Q: A proline set within a helix marks this site on the GST C-terminal domain of human chloride intracellular channel protein 4. How does the 72-residue minibinder sit there?

Target: NSEVKTDVNKIEEFLEEVLCPPKYLKLSPKHPESNTAGMDIFAKFSAYIKNSRPEANEALERGLLKTLQKLDEYLNSPLPDEIDENSMEDIKFSTRKFLDGNEMTLADCNLLPKLHIVKVVAKKYRNFDIPKEMTGIWRYLTNAYSRDEFTNTCPSDKEVEIAY

Starting binder: GIKRLLRFYERMFRRIAREGPGSIPAQKGAIQYFNEEIAKMLKDPSVDKSDIIKVVFMLKNLKLFLDFLENQ

Co-folded model of the target and the binder:
Amino acid sequence: NSEVKTDVNKIEEFLEEVLCPPKYLKLSPKHPESNTAGMDIFAKFSAYIKNSRPEANEALERGLLKTLQKLDEYLNSPLPDEIDENSMEDIKFSTRKFLDGNEMTLADCNLLPKLHIVKVVAKKYRNFDIPKEMTGIWRYLTNAYSRDEFTNTCPSDKEVEIAY
Amino acid sequence: GIKRLLRFYERMFRRIAREGPGSIPAQKGAIQYFNEEIAKMLKDPSVDKSDIIKVVFMLKNLKLFLDFLENQ
């Protein structure tokens, strides 16, 4: 009934109400950029996958690629706490496992479900692969797929494909 | 605990994926029950960080699929 539809929007309110400090404050990222990294990906993906006009496919794919490139650049760019103040030479590339460091935060909980859908669905319905050159994204996914928190909650590829 | 929630989540998700948007009204009670059980678990001071993260992932995945089905 109607409350089910409004409950979709209330899931976020529910999380904010029950994830109270101090126990849950440590799940928030330290770097505010982590909260917005990749935020455009799912919208561009949705436009690409829902498009019914063949002449627009290339432009929509390019739009998705541009958002993925921005996420890749963020993941590969060193964060301030990755720079060793004691004498470390400037590092060129981050080695961090997740958006905000080597531990998962709420930012990863927001992005990883979307990124998994993009990877599975775009491949199935558009034969689109996330470019292998986007090494930051592939490092991110590899680390995420090694974590029980993500893999135990991730819908199967078949369930994702059927729903989309 | 978390194992029961994961099993319930998997059944809900499977049903949503296979039956599509027409099944969403029939699942209102299941979604409400799921949210209530999560609230109980998260108020337990002994719950560990990994289980909290699992719960957040489950809710984010559920929201994404319900949003998609609502919008087509």

A: Its third helix covers that proline, target P113, with the other two helices flanking it. Every structure and binding outcome here is computed, and none is measured.

Q: With that design as the baseline, should L6T/V56Y/N61L bind worse?

A: No, it is predicted to bind about the same. The binder loses contact with target N152 at position 6, with target L19 at 56, and its hydrogen bond to the target's T153 backbone at 61. New helix 2 contacts may compensate. The baseline changes only when a mutant beats it.

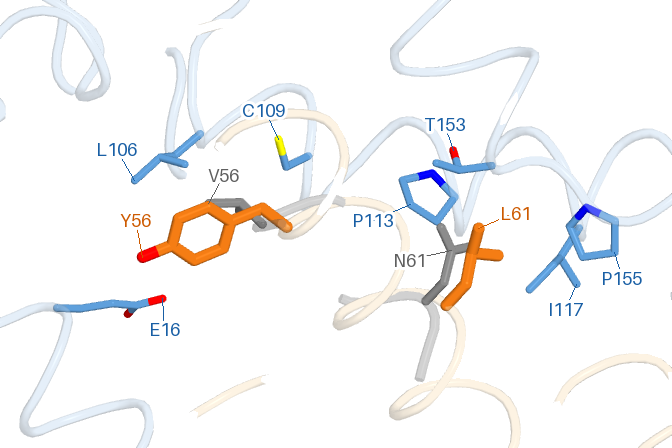
N61L and V56Y near target P113, P155, L106 and C109, with old side chains gray, new ones orange and target residues blue. Only one of the repeated predictions is pictured each time, with dashes for its possible hydrogen bonds; the discussion ignores those that don't recur across predictions.

Q: Is K28N/F65Q/Q72E enhancing, neutral or detrimental for affinity?

A: Neutral, by prediction. Binder N28 hydrogen-bonds to target D7, and binder E72 makes a backbone hydrogen bond with target K50. Glutamine at 65 only grazes target A163, where phenylalanine rests, so polar gains may offset lost packing.

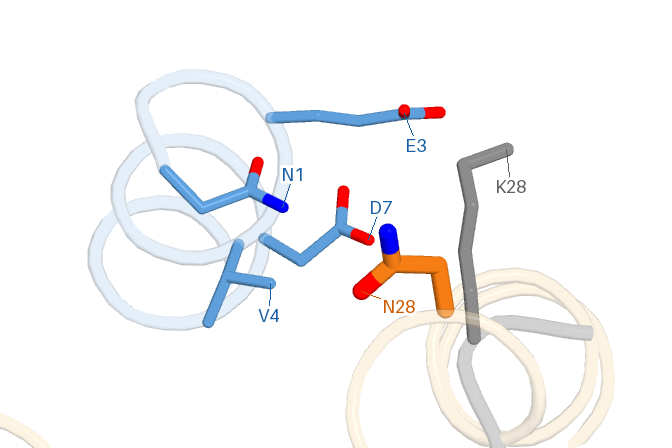
K28N beside target E3 and D7.

Q: Does L6Y/M58N/K60Y favor binding or disfavor it?

A: The prediction strongly disfavors it. Binder position 6 loses target N152, the polar N58 replaces methionine against target T153, and Y60 adds target C109 and N110. Binder Y9 also loses its packing and hydrogen bond with target T153. Disruption around that threonine is a plausible cause, but no substitution is isolated.

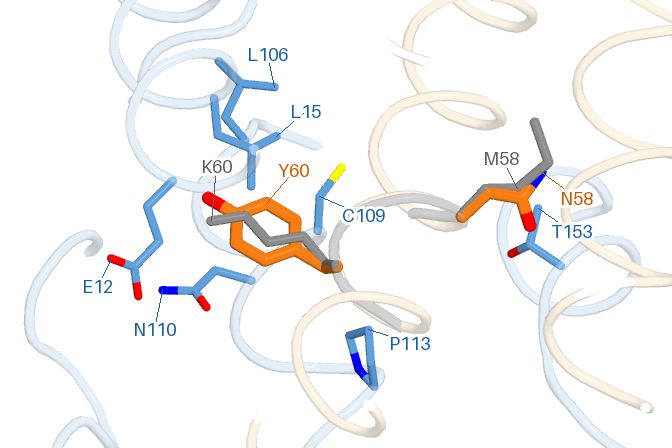
K60Y and M58N with target L15, C109, N110 and T153.

Q: Should E10R/K43R/V56L/F68H bind worse than the baseline?

A: No, it is expected to bind slightly better, and becomes the baseline. Binder R10 and H68 add hydrogen bonds to the target backbone at N152 and A163, with histidine still lying against target Y164. Binder L56 keeps valine's partners, target L19, L106 and C109, while R43 just brushes target K23. The new bonds may help, though the gain belongs to the set.

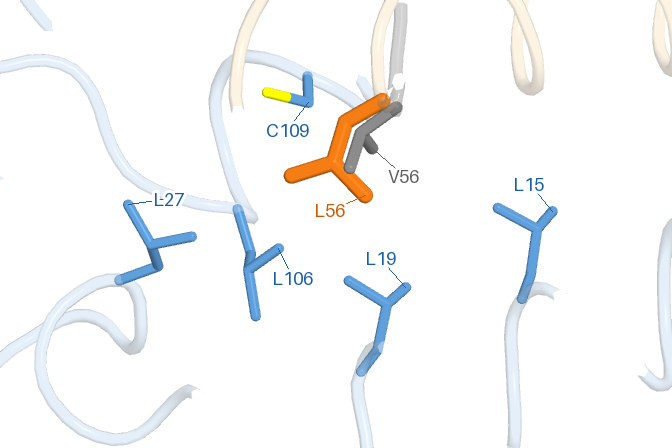
V56L among target L19, L106 and C109.

Q: How would you classify N61F?

A: Neutral for predicted affinity. The ring gives up asparagine's hydrogen bond to the target's T153 backbone and extends to target H116, I117, F150 and C154. Extra burial seems merely to repay the lost polar contact.

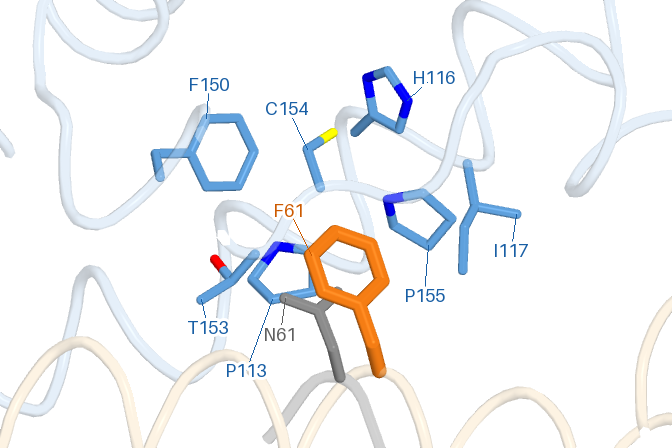
N61F with target P113, H116, I117, F150 and P155.

Q: Does S50R/L56F/N61E/H68Y favor binding or disfavor it?

A: Neither, the prediction suggests. Binder positions 50 and 61 lose their hydrogen bonds to target E149 and T153. The larger F56 adds target E12 and L15, perhaps compensating, while binder Y68 preserves histidine's contacts.

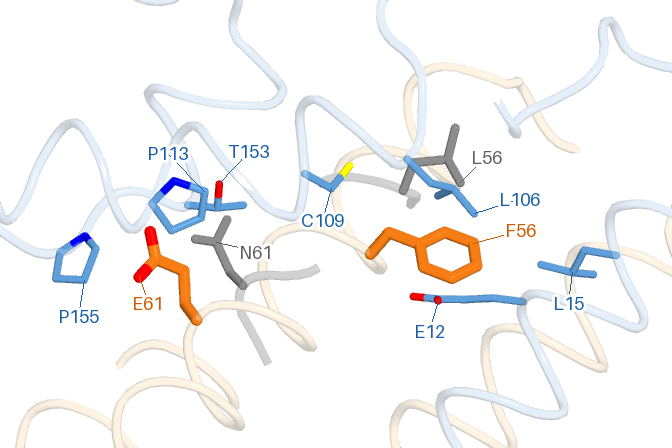
L56F and N61E near target L15, L106, C109, P113 and P155.

Q: Would L42E/I52V/L64Y be expected to bind worse?

A: Yes, it is predicted to bind worse than the baseline. Binder Y64 bonds to the target's N110 backbone but loses leucine's packing against target F42 and I117. Binder E42 puts a charge against the nonpolar target F14 and L15, and V52 exchanges target Y24 for L19. Polar groups on these greasy surfaces may be costly, though the substitutions cannot be separated.

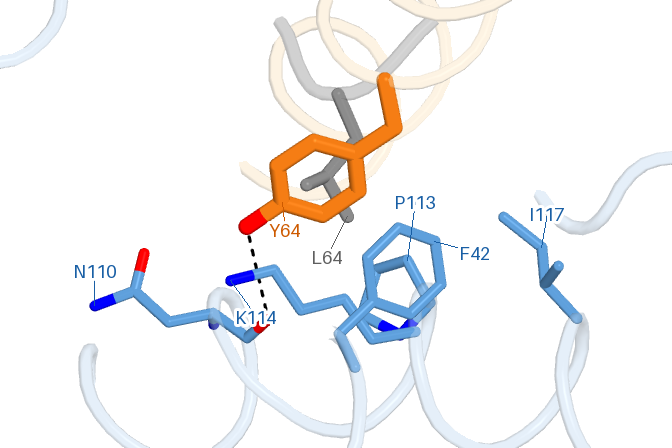
L64Y with target F42, N110, P113, K114 and I117.

Q: Is I38M/F57V/K60Y/D67I enhancing, neutral or detrimental?

A: Neutral, as modelled. Binder V57 keeps target C109, F150 and T153 but abandons the rest of phenylalanine's broad pocket. Binder I67 removes a negative charge near target E12 and meets target V8, which may compensate, while M38 stays on target F14. Binder Y60 again reaches target C109 and N110, so tyrosine there need not cause the large drop seen earlier.

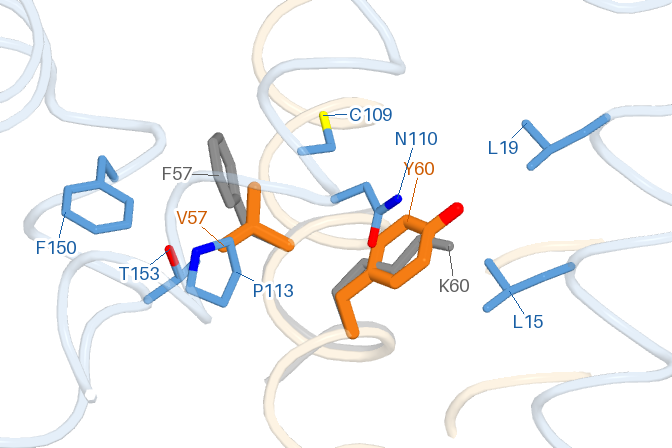
F57V and K60Y with target L15, C109, N110, F150 and T153.

Q: Is binding favored or disfavored by L42R/N61Y/K63I/H68F?

A: Neither, by prediction, although the binder shifts position. Its Y61 hydrogen-bonds to target H116, and R42 lies along target L19, Y24 and L27. Binder I63 swaps a salt bridge with target E12 for packing against target V8 and I11, while positions 61 and 68 lose their bonds to the target backbone. The exchanges appear to cancel.

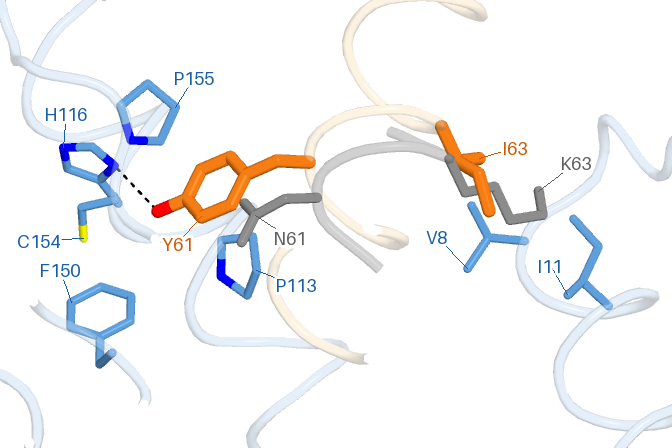
N61Y and K63I near target H116, P113, V8 and I11.

Q: Should R10S bind worse than the baseline?

A: No, its computed binding is about the same. Serine has no lasting target contact and loses the bond to the target's N152 backbone. That suggests arginine's bond is dispensable, and unlikely to explain the earlier gain alone.

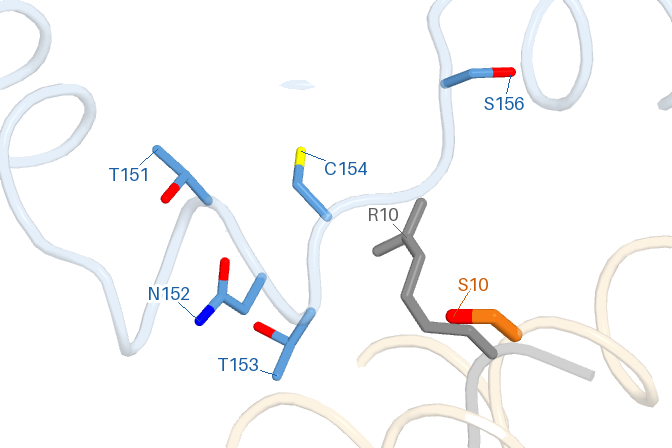
R10S near target N152 and T153.

Q: How does L64I classify for affinity?

A: Enhancing, by prediction, and it becomes the baseline. Isoleucine touches the same target residues as leucine: F42, P113, K114 and I117. Elsewhere, binder A17 gains target I162 and binder F65 gains target Y164, while some helix 2 contacts disappear. Branching nearer the backbone may fit this patch better, but the contacts alone do not explain the gain.

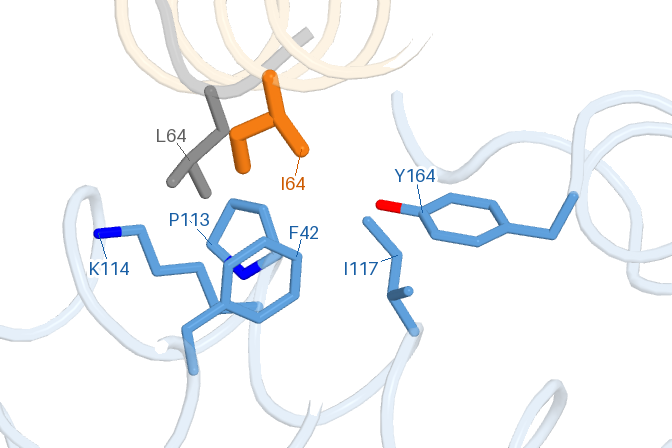
L64I among target F42, P113, K114 and I117.

Q: Does K28R/G29E/K60E favor binding or disfavor it?

A: The prediction slightly favors it, making this the baseline. Lysine at binder position 60 sits near the like-charged target K114; glutamate forms a salt bridge there and retains target N110 and P113. Binder R28 stays on target V4, and position 29 still has no stable contact. Charge matching is the likeliest explanation, though K60E is not isolated.

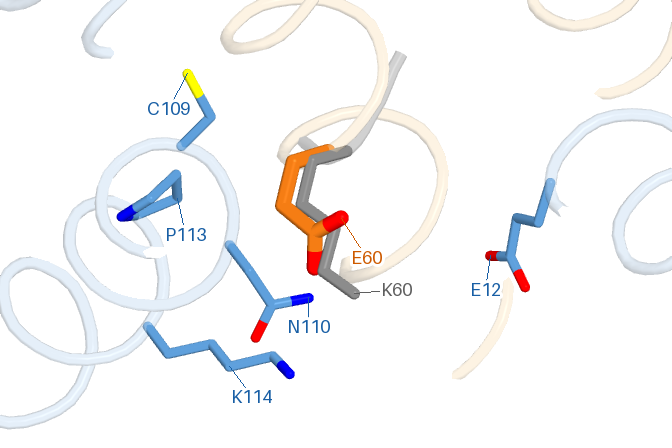
K60E beside target N110, P113 and K114.

Q: Would N71Q be expected to bind worse?

A: No, the prediction is about level with the baseline. The longer amide turns a glancing contact with target K50 into a hydrogen bond, while binder K63 loses its salt bridge to target E12. Competition from water may limit the new bond's value.

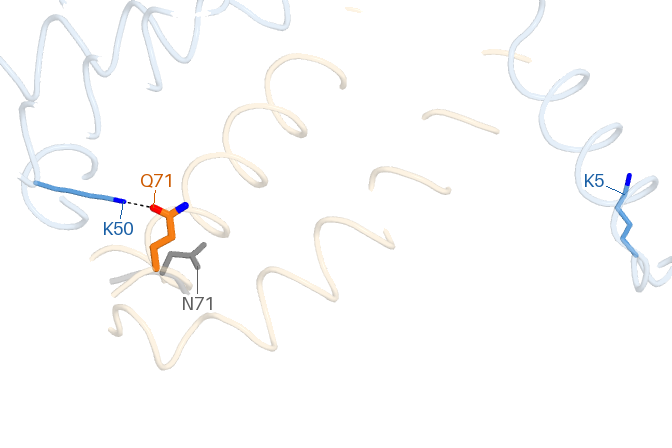
N71Q with target K5 and K50.

Q: Enhancing, neutral or detrimental: what about F13I/S46N/L69F?

A: Neutral, as computed. Binder I13 keeps target P155 and adds E159, F69 settles against target A163, and N46 skims target Y24. These contacts lie toward the interface's edges, where exact shape may matter less.

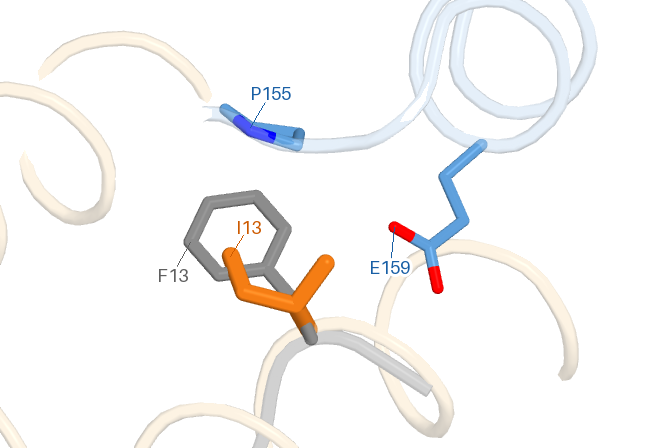
F13I beside target P155 and E159.

Q: Does K49R/L56W/K63I help or hinder binding?

A: Neither, the prediction suggests. Binder W56 extends to target L15, L19 and Y24, R49 adds a bond to the target's M104 backbone, and I63 meets target V8. Salt bridges to target E103 and E12 are lost, possibly cancelling those gains.

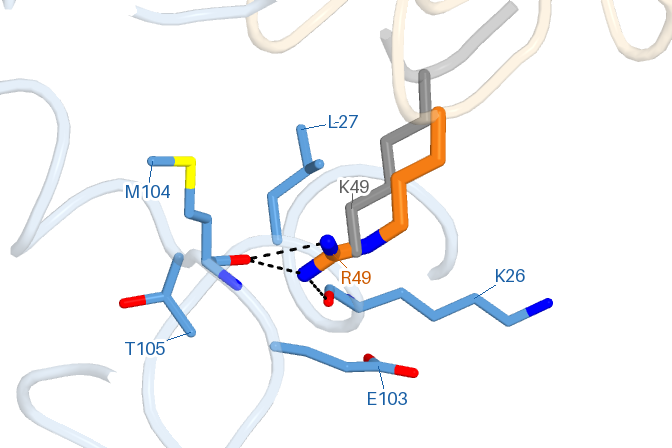
K49R with target K26, L27, E103 and M104.

Q: Should Y9K/I38M/R43Y/I53F bind worse than the baseline?

A: No, it is predicted to bind about as well. Binder K9 preserves tyrosine's bond to the target's T153 backbone, Y43 bonds to the backbone of target S2 and E3, and F53 adds target T105 and C109. Binder M38 loses target L15, and polar links to target N152 and E12 disappear, so contacts seem redistributed without net benefit.

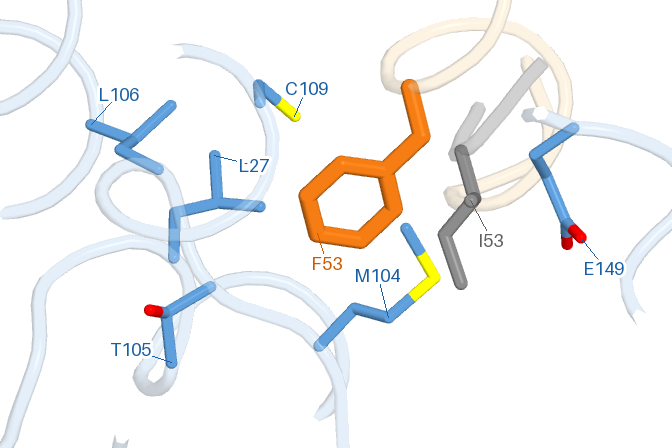
I53F among target L27, M104, T105, C109 and E149.

Q: Which design is best overall?

A: The one combining E10R/K43R/V56L/F68H, L64I and K28R/G29E/K60E. It is predicted to bind far better than the start, with a confidently modelled interface.

Its sequence: GIKRLLRFYRRMFRRIAREGPGSIPAQREAIQYFNEEIAKMLRDPSVDKSDIIKVLFMLENLKIFLDHLENQ

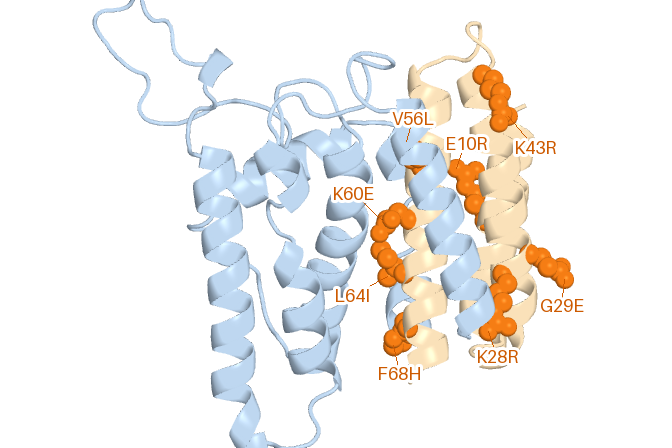
The whole final complex, with the target pale blue, the binder pale orange and side chains that differ from the start as orange spheres.

Q: What does this target want from a binder?

A: The predictions favor a largely nonpolar face on helix 3, bordered by matching charges. The clearest preference is isoleucine at binder position 64, against target F42, P113, K114 and I117. Glutamate at 60, facing target K114, and histidine at 68, bonding to the target's A163 backbone, have support only within groups of substitutions.

Binder I53, L56, F57 and F65 supply much of the remaining packing, yet each can change within a neutral mutant. Position 56 accepts hydrophobic side chains of many sizes, and 61 accepts polar or nonpolar ones, so extra bulk or another hydrogen bond need not improve predicted affinity.

More tentatively, the predictions favor avoiding tyrosine at 64 together with an acid at 42, and combinations that pull binder Y9 off target T153 while making position 58 polar.